# Editing a minibinder against a Verrucomicrobiota TPR protein

The starting design is a helical minibinder of 75 residues, set against a TPR repeat-containing protein from Verrucomicrobiota. All structures and binding effects described here come from computation, and none has been measured.

Target sequence: MLYLSQPSKVQSLETQRALNAADGYLYFNLLDEALEELGVIPDSEQKDSPVMLARIRLLLHKKEWRSAELLSAQGTGLHPDEGEFTVQRAFALHKLDRDEKAEQVILAAPDWIRRTGILHYNLACYEARLGDISTARQCIDTAIQINAGIKKSARVDPDLQSLWN

Starting binder sequence: MLIEKNPIKMLYHMVRRFEKRKHEKVPEEIYERMDKVSEELDVEEVKKLIKLAIKEIEGKDKEVVEKLKKMLKEL

This is the structural model for those sequences.
């Protein structure tokens, strides 16, 4: 399970308001309304990283995994310093049952994201589903060492249940 | 995917919902204050903003007002 951090790039005032409203709509699972808010953002800002990340979140909520993977891949090209695109891409690949590719993608992430608990947690999910229980346990232990708060989520995650036998 | 509960983002959504449903804009002052709070996250200011939004929308959209009152109660 992935928790998103706040982006730091400054957008136009109207775009910031639309992004905030879209996240509010997503919280209530009002997907069409979230899409409408993202659609009022000027074309000149649609490729800014916070806007692209919001569109990917919307696609993931809609379970449009292929579209989310494609947009996330585009995001890594346009915003190489924003590691969240790599994390979201790997997540979409995982939902497409492509865990070998998801692993390759997330391991290519920028160095700073490789030091996060979230990356190691997601690796554990991919390795567990690929059947490498030993590696999955190592990854989850590393994730918990980095962020002990992850332990509760790991216990109940469907992808990790094979580890707790 | 977990989306963290964020009362200021929920307020933006409720204000937008009112404007779309009733084809009416809330005063820009409300947006300016929401923008300021979204940068600093001040729970007491969020409560004040929810009360202000209720006052602006009361009599115009009962459903939004009821949801805003529920949000205020939960803070």
């Amino acid at each position: 399970m992935l928790y998103l951090s706040q982006p730091s790039k400054v957008q136009s005032l109207e775009t910031q308001r639309a992004l905030n409203a879209a996240d509010g709509y997503l919280y209530f699972n009002l997907l069409d309304e979230a899409l409408e808010e993202l659609g009022v953002i000027p074309d000149s800002e649609q490729k800014d990283s916070p806007v692209m990340l919001a569109r990917i979140r919307l696609l993931l909520h809609k379970k449009e995994w292929r579209s989310a993977e494609l947009l996330s891949a585009q995001g890594t090209g346009l915003h190489p310093d924003e590691g969240e695109f790599t994390v979201q891409r790997a997540f979409a690949l995982h939902k497409l049952d492509r865990d070998e590719k998801a692993e390759q993608v997330i391991l290519a992430a920028p160095d700073w994201i490789r030091r996060t608990g979230i990356l190691h947690y997601n690796l554990a999910c991919y390795e567990a589903r690929l059947g490498d229980i030993s590696t999955a346990r190592q990854c989850i232990d590393t994730a918990i060492q980095i962020n002990a708060g992850i332990k509760k989520s790991a216990r109940v995650d469907p992808d990790l249940q094979s580890l707790w036998n | 995917m977990l989306i963290e509960k964020n009362p200021i983002k929920m307020l933006y959504h409720m204000v937008r919902r009112f404007e779309k449903r009733k084809h009416e804009k809330v005063p820009e002052e409300i947006y300016e204050r929401m923008d300021k709070v979204s940068e600093e996250l001040d729970v007491e200011e969020v409560k004040k903003l929810i009360k202000l939004a209720i006052k602006e929308i009361e009599g115009k959209d009962k459903e939004v007002v009821e949801k805003l009152k529920k949000m205020l109660k939960e803070l």

The binder's opening loop lies against target Y27, L60 and H61. Its first helix covers a patch running from target N20 to F28 and extends positive side chains toward target E36 and E37. On its second helix, E28, Y31 and D35 gather around target R17.

Each variant makes one edit to the parent sequence, meaning the best design so far, and is compared with it.

## Y31F

Y31F, in the binder's second helix, is predicted to impair binding. The tyrosine rests against target R17, whereas the phenylalanine variant cannot be placed on the target with confidence. Only a hydroxyl is removed, which suggests that this polar group matters near the arginine. Y31 stays.

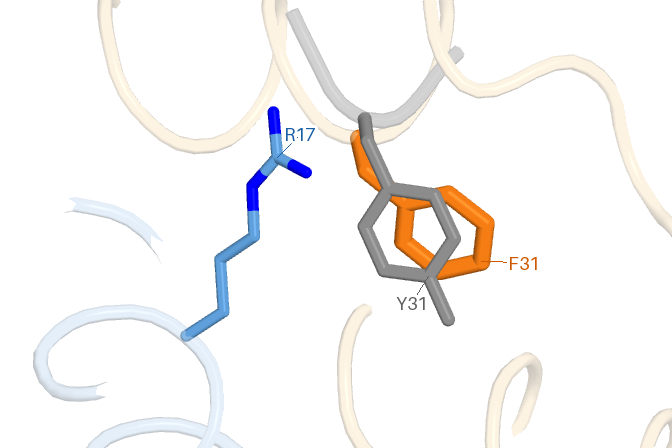
Y31F laid onto the parent's pose near target R17, with the old side chain gray, the new one orange and the target residue blue. Throughout, dashed lines are the polar contacts of just the one model drawn; some don't hold up in repeat predictions, and the text doesn't count them.

## D35K

Predicted affinity is lower with D35K. The aspartate, also in the second helix, forms a salt bridge with target R17, and no reliable binding arrangement emerges with lysine. Losing that charge pair is a plausible cause, and the edit is dropped.

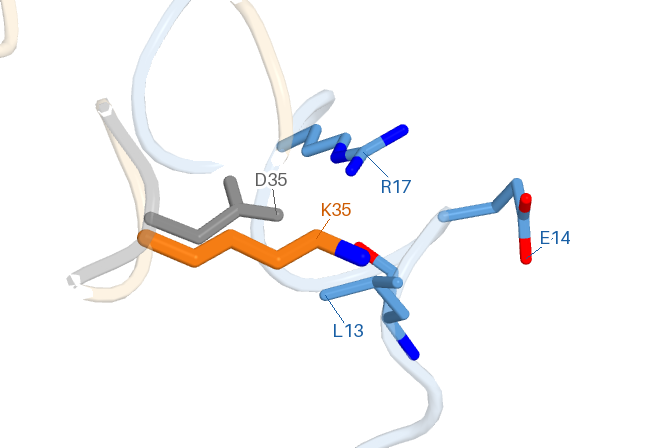
D35K laid onto the parent's pose, with target L13, E14 and R17.

## Y12H

The Y12H variant is expected to be a weaker binder. From the first helix, tyrosine spreads across target R17, N20 and A21, while histidine leaves the binder's placement uncertain. The smaller, more polar ring may cover this surface less well, so Y12 is retained.

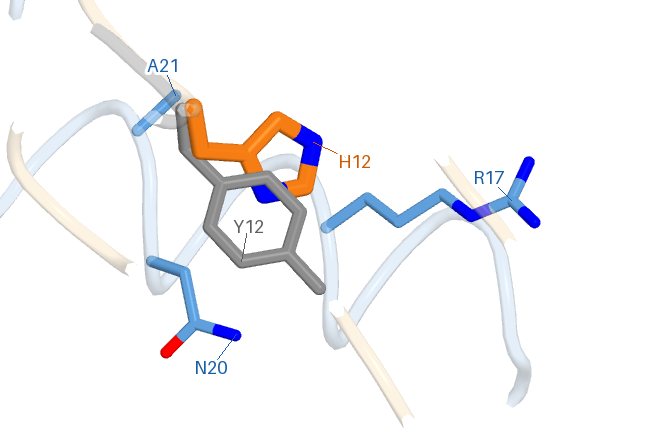
Y12H superposed on the parent's pose beside target R17, N20 and A21.

## K9N

With K9N, the modelled interface improves. Both side chains reach from the first helix to target N20 and D23, but a hydrogen bond to D23 replaces the salt bridge. Binder M1 also gains contact with target F91. A short amide may fit here more neatly than a long, flexible lysine, even without a complementary charge. K9N enters the parent sequence.

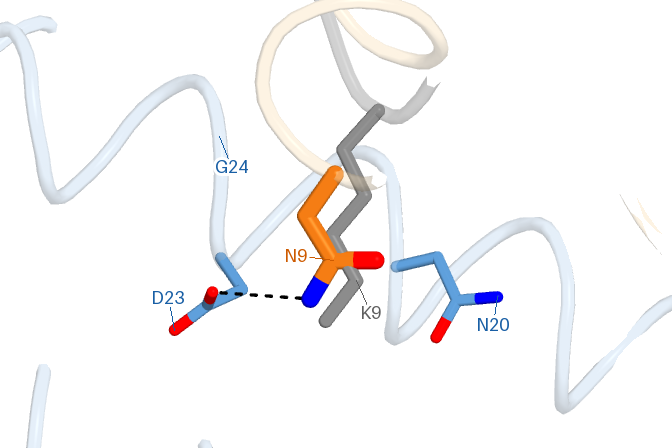
K9N with target N20, D23 and G24.

## M1I

M1I, at the start of the binder's opening loop, lowers predicted affinity. Methionine and isoleucine both touch target F91, so the contacts do not explain the difference. The parent sequence keeps M1.

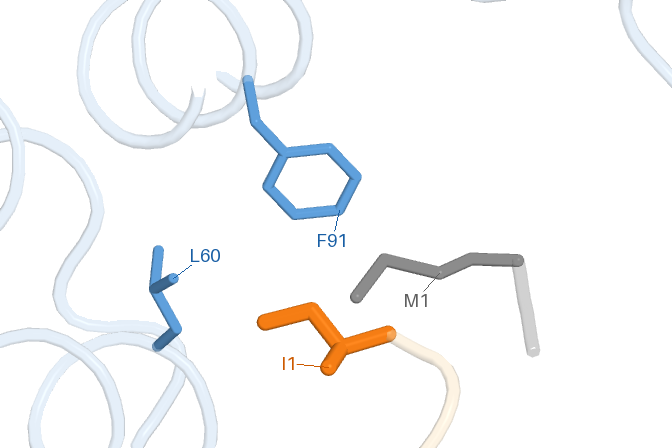
M1I near target L60 and F91, with the parent laid onto the variant's pose.

## D35T

The modelled interface deteriorates sharply with D35T. Neutral threonine cannot reproduce aspartate's salt bridge to target R17, and the variant has no dependable docked position. A small polar side chain is apparently not enough, and D35 remains.

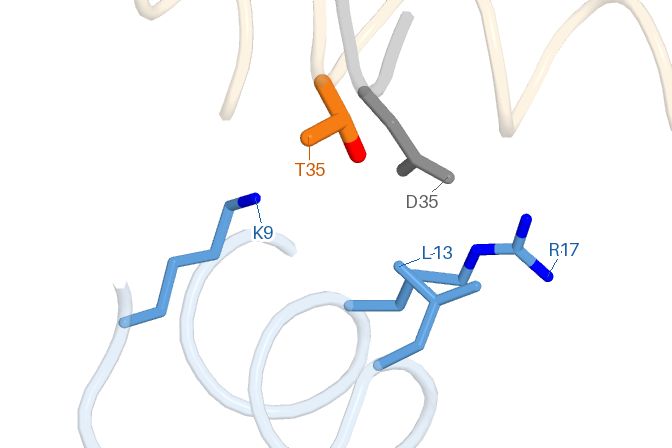
D35T laid onto the parent's pose, with target K9, L13 and R17.

## L2V

L2V is predicted to improve binding. Neither leucine nor valine makes a consistent target contact from this loop position in the comparison, leaving the gain unexplained. An indirect effect on loop shape is possible. The parent sequence now carries L2V and K9N.

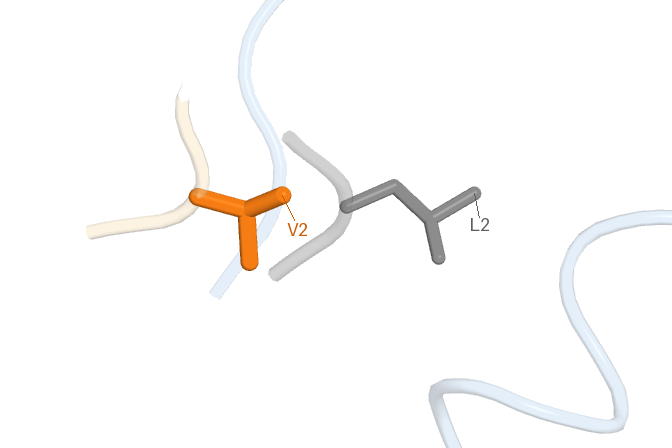
L2V with the parent laid onto the variant's pose and no target residue near enough to draw.

## M10L

M10L leaves predicted affinity about the same. Leucine preserves methionine's contacts from the first helix to target Y27 and F28 and adds G24, while binder I3 trades target L26 for H61. Either hydrophobic side chain seems to suit these aromatic rings. With no clear gain, M10 stays.

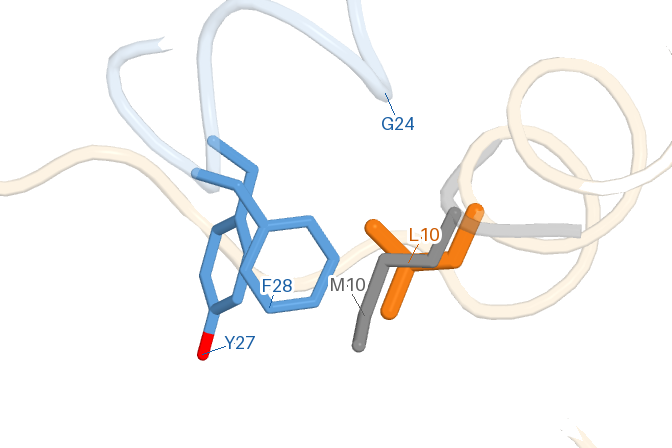
M10L beside target G24, Y27 and F28.

## K20T

K20T is expected to give a much weaker binder. Lysine reaches from the first helix to form salt bridges with target E36 and E37, but the threonine variant cannot be positioned reliably. Threonine has neither the length nor the charge that this acidic patch appears to need, and the edit is discarded.

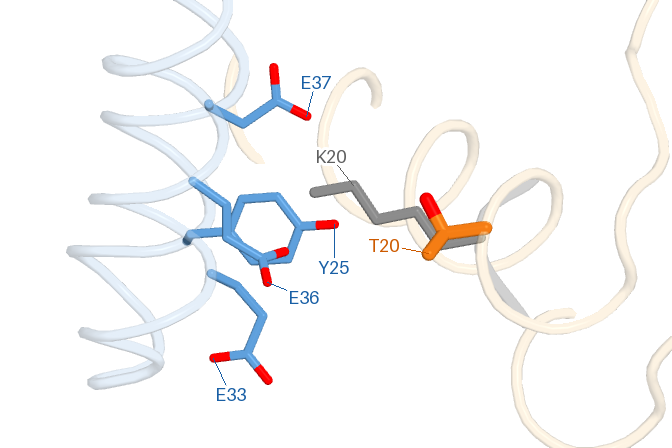
K20T superposed on the parent's pose, with target Y25, E33, E36 and E37.

## N9Y

Predicted affinity is far lower with N9Y. Asparagine sits against target N20 and hydrogen-bonds to D23, whereas tyrosine yields no convincing complex. Taken with the lysine result, this suggests a site that prefers a compact polar group to a long or bulky one. N9 is kept.

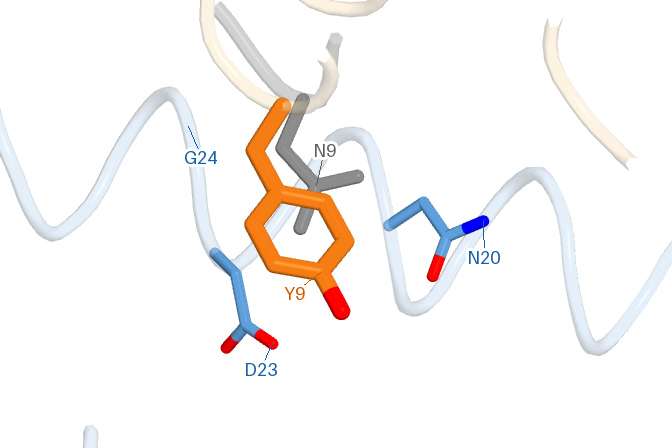
N9Y with target N20, D23 and G24.

## Y12Q

Y12Q is predicted to impair binding severely. The ring that covers target R17, N20 and A21 is gone, and the binder's position becomes uncertain. As with histidine, the likely problem is the loss of tyrosine's broad, flat surface. The parent sequence is unchanged.

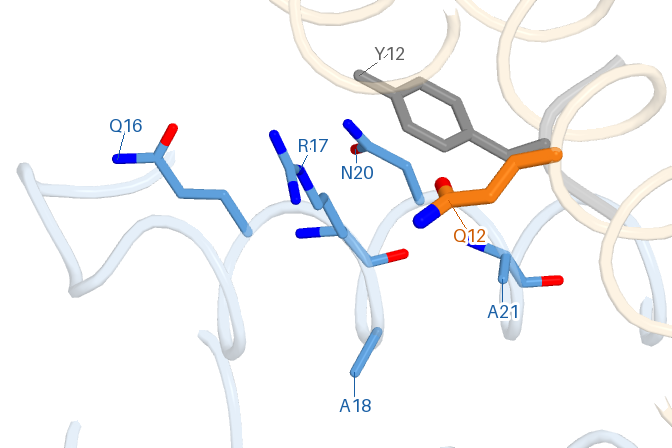
Y12Q laid onto the parent's pose, with target Q16, R17, A18, N20 and A21.

## I3V

The modelled interface holds roughly steady with I3V. Both branched side chains contact target L26 and Y27 from the opening loop, so isoleucine's extra carbon seems to add little. The edit is not carried forward.

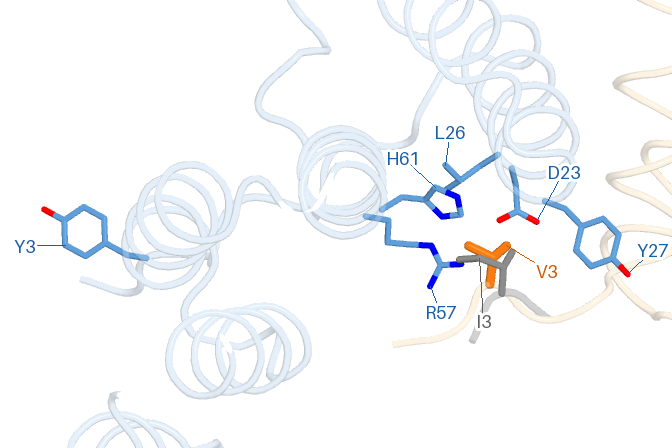
I3V among target Y3, D23, L26, Y27, R57 and H61.

## D35E

With D35E, predicted affinity is much lower. Glutamate keeps the negative charge that pairs aspartate with target R17, yet no trustworthy arrangement is found. Its extra methylene may put the carboxylate out of position, implying that geometry matters along with charge. D35 stays.

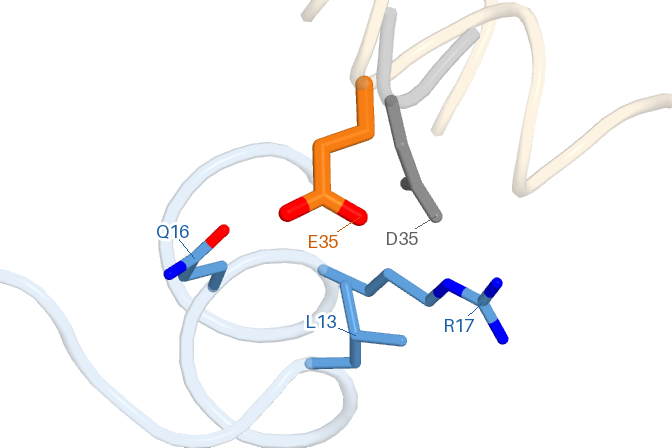
D35E laid onto the parent's pose near target L13, Q16 and R17.

## E32Q

E32Q is expected to bind about as well as the parent sequence. Glutamate and glutamine each only graze target R17 from the second helix, which may be why removing this charge matters so little. E32 is retained.

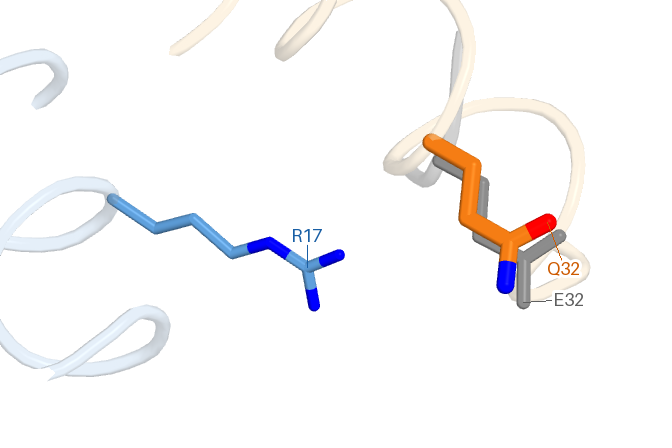
E32Q beside target R17.

## H13Y

The modelled interface deteriorates greatly with H13Y. Histidine, in the first helix, meets target A21, G24, Y25 and F28. Tyrosine loses A21 and reaches L30 instead. Elsewhere, binder I3 leaves target L26, and binder K20 loses its salt bridge to target E37. The larger ring may keep the helix from seating closely, and the edit is set aside.

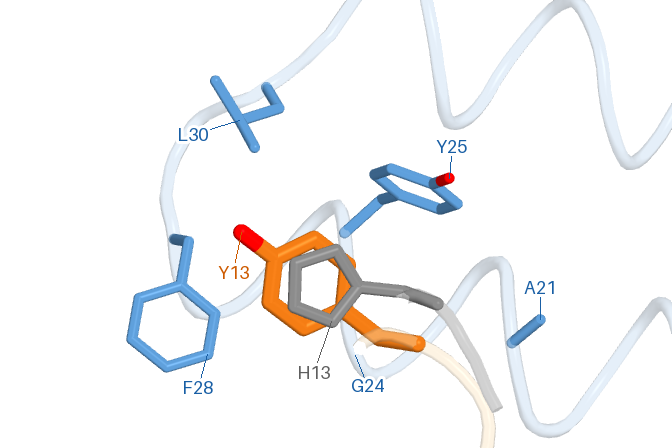
H13Y with target A21, G24, Y25, F28 and L30.

## K20P

K20P is predicted to impair binding heavily. Proline cannot make lysine's salt bridges to target E36 and E37, and the variant's placement is unresolved. It can also distort a helix, although the similar result with threonine suggests that losing the long, positive side chain is explanation enough. K20 remains.

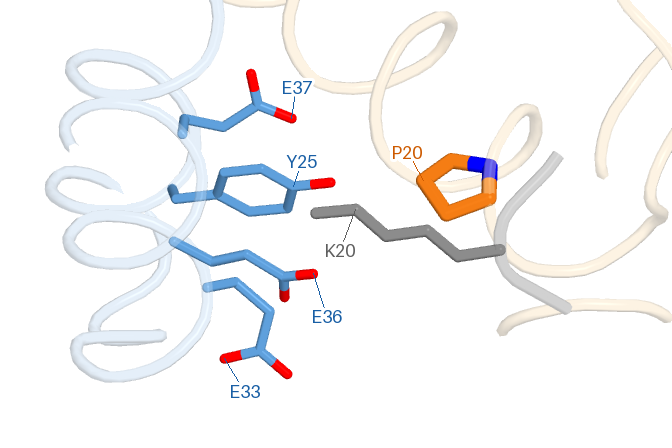
K20P near target Y25, E33, E36 and E37.

## D35M

The D35M variant is expected to be a far weaker binder. Methionine offers no charge to pair with target R17, and no credible complex results. Lysine, threonine, glutamate and methionine all fall short of aspartate, pointing to a need for a short acidic side chain. The contacts do not show why lysine's penalty, against an earlier parent, is milder. D35 is kept.

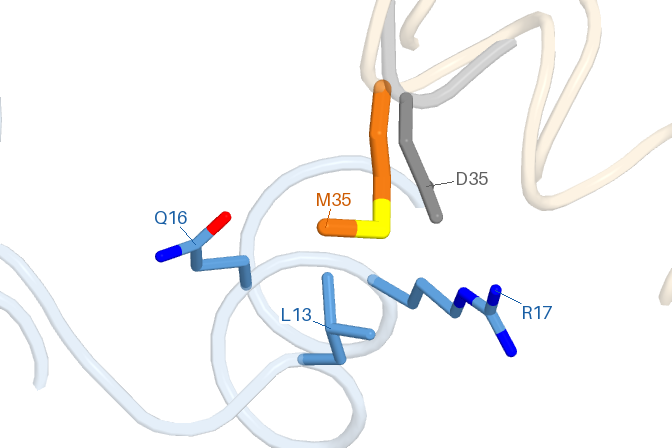
D35M superposed on the parent's pose, with target L13, Q16 and R17.

## H13A

Predicted affinity is higher with H13A. Alanine keeps histidine's contacts with target A21, G24 and Y25, gives up F28, and adds a backbone hydrogen bond to Y25. Binder M14 now meets target F28, binder I3 reaches target H61, and binder R17 forms a salt bridge with target E33.

Alanine ranks above histidine, and histidine above tyrosine. This order suggests that less bulk lets the helix settle against the target's small A21 and G24, bringing other side chains into reach. H13A joins the parent sequence.

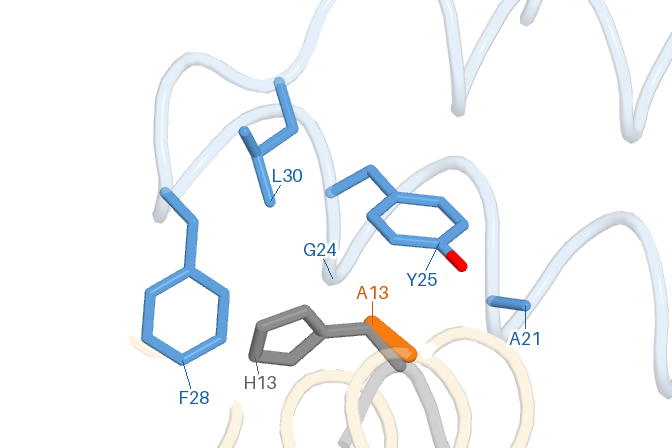
H13A with target A21, G24, Y25, F28 and L30.

## K5Y

K5Y makes little difference to predicted binding. Either residue leans on target Y27 from the opening loop. Binder V2 gains contact with target I150 while binder I3 loses target H61, changes that may offset each other. K5 stays.

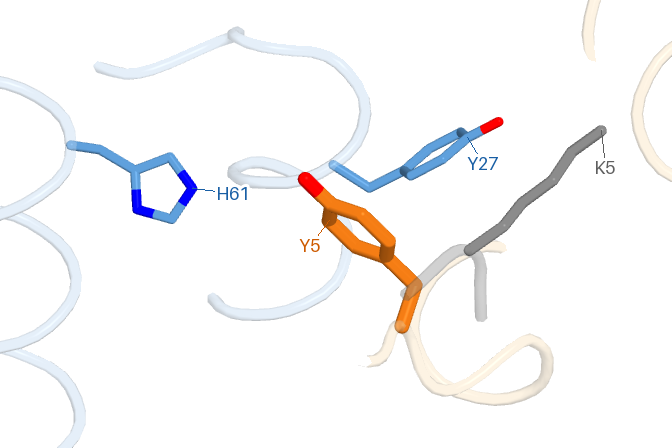
K5Y beside target Y27 and H61.

## The design with L2V, K9N and H13A

The best design in the series combines L2V, K9N and H13A. It is expected to be a much stronger binder than the starting design, and its interface is modelled with confidence.

Final binder sequence: MVIEKNPINMLYAMVRRFEKRKHEKVPEEIYERMDKVSEELDVEEVKKLIKLAIKEIEGKDKEVVEKLKKMLKEL

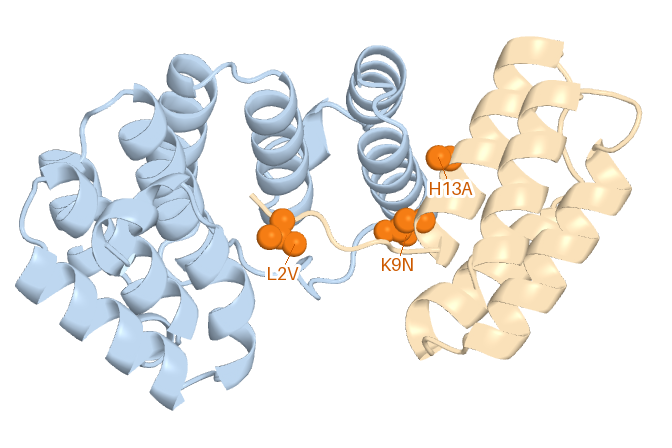
The whole final complex, with the target pale blue, the binder pale orange and side chains that differ from the start as orange spheres.

## What this target wants from a binder

The predictions favor a first helix with compact side chains at binder positions 9 and 13: asparagine to hydrogen-bond with target D23, and alanine against target A21, G24 and Y25. Tyrosine is strongly disfavored at both, yet it is preferred at position 12, where it covers target R17, N20 and A21. Hydrophobic residues meet the neighbouring aromatic patch, with methionine or leucine at binder position 10 against target Y27 and F28, and binder M14 and M71 also touching F28.

On either side of this centre, the predictions favor specific charge pairs. Binder K20 pairs with target E36 and E37, and binder R16 and R17, neither of them varied here, add salt bridges to target glutamates. Target R17 is best served by binder D35 and Y31, where even the conservative edits to glutamate and phenylalanine lower predicted affinity.

In the binder's opening loop, M1 and V2 are favored for reasons the contacts leave open, although V2 does touch target L2 in the final model. Binder positions 3, 5 and 32 tolerate the edits tried. The changes to avoid, according to the predictions, are added bulk at 9 or 13, loss of tyrosine at 12 or 31, loss of the long positive side chain at 20, and replacement of the short acid at 35.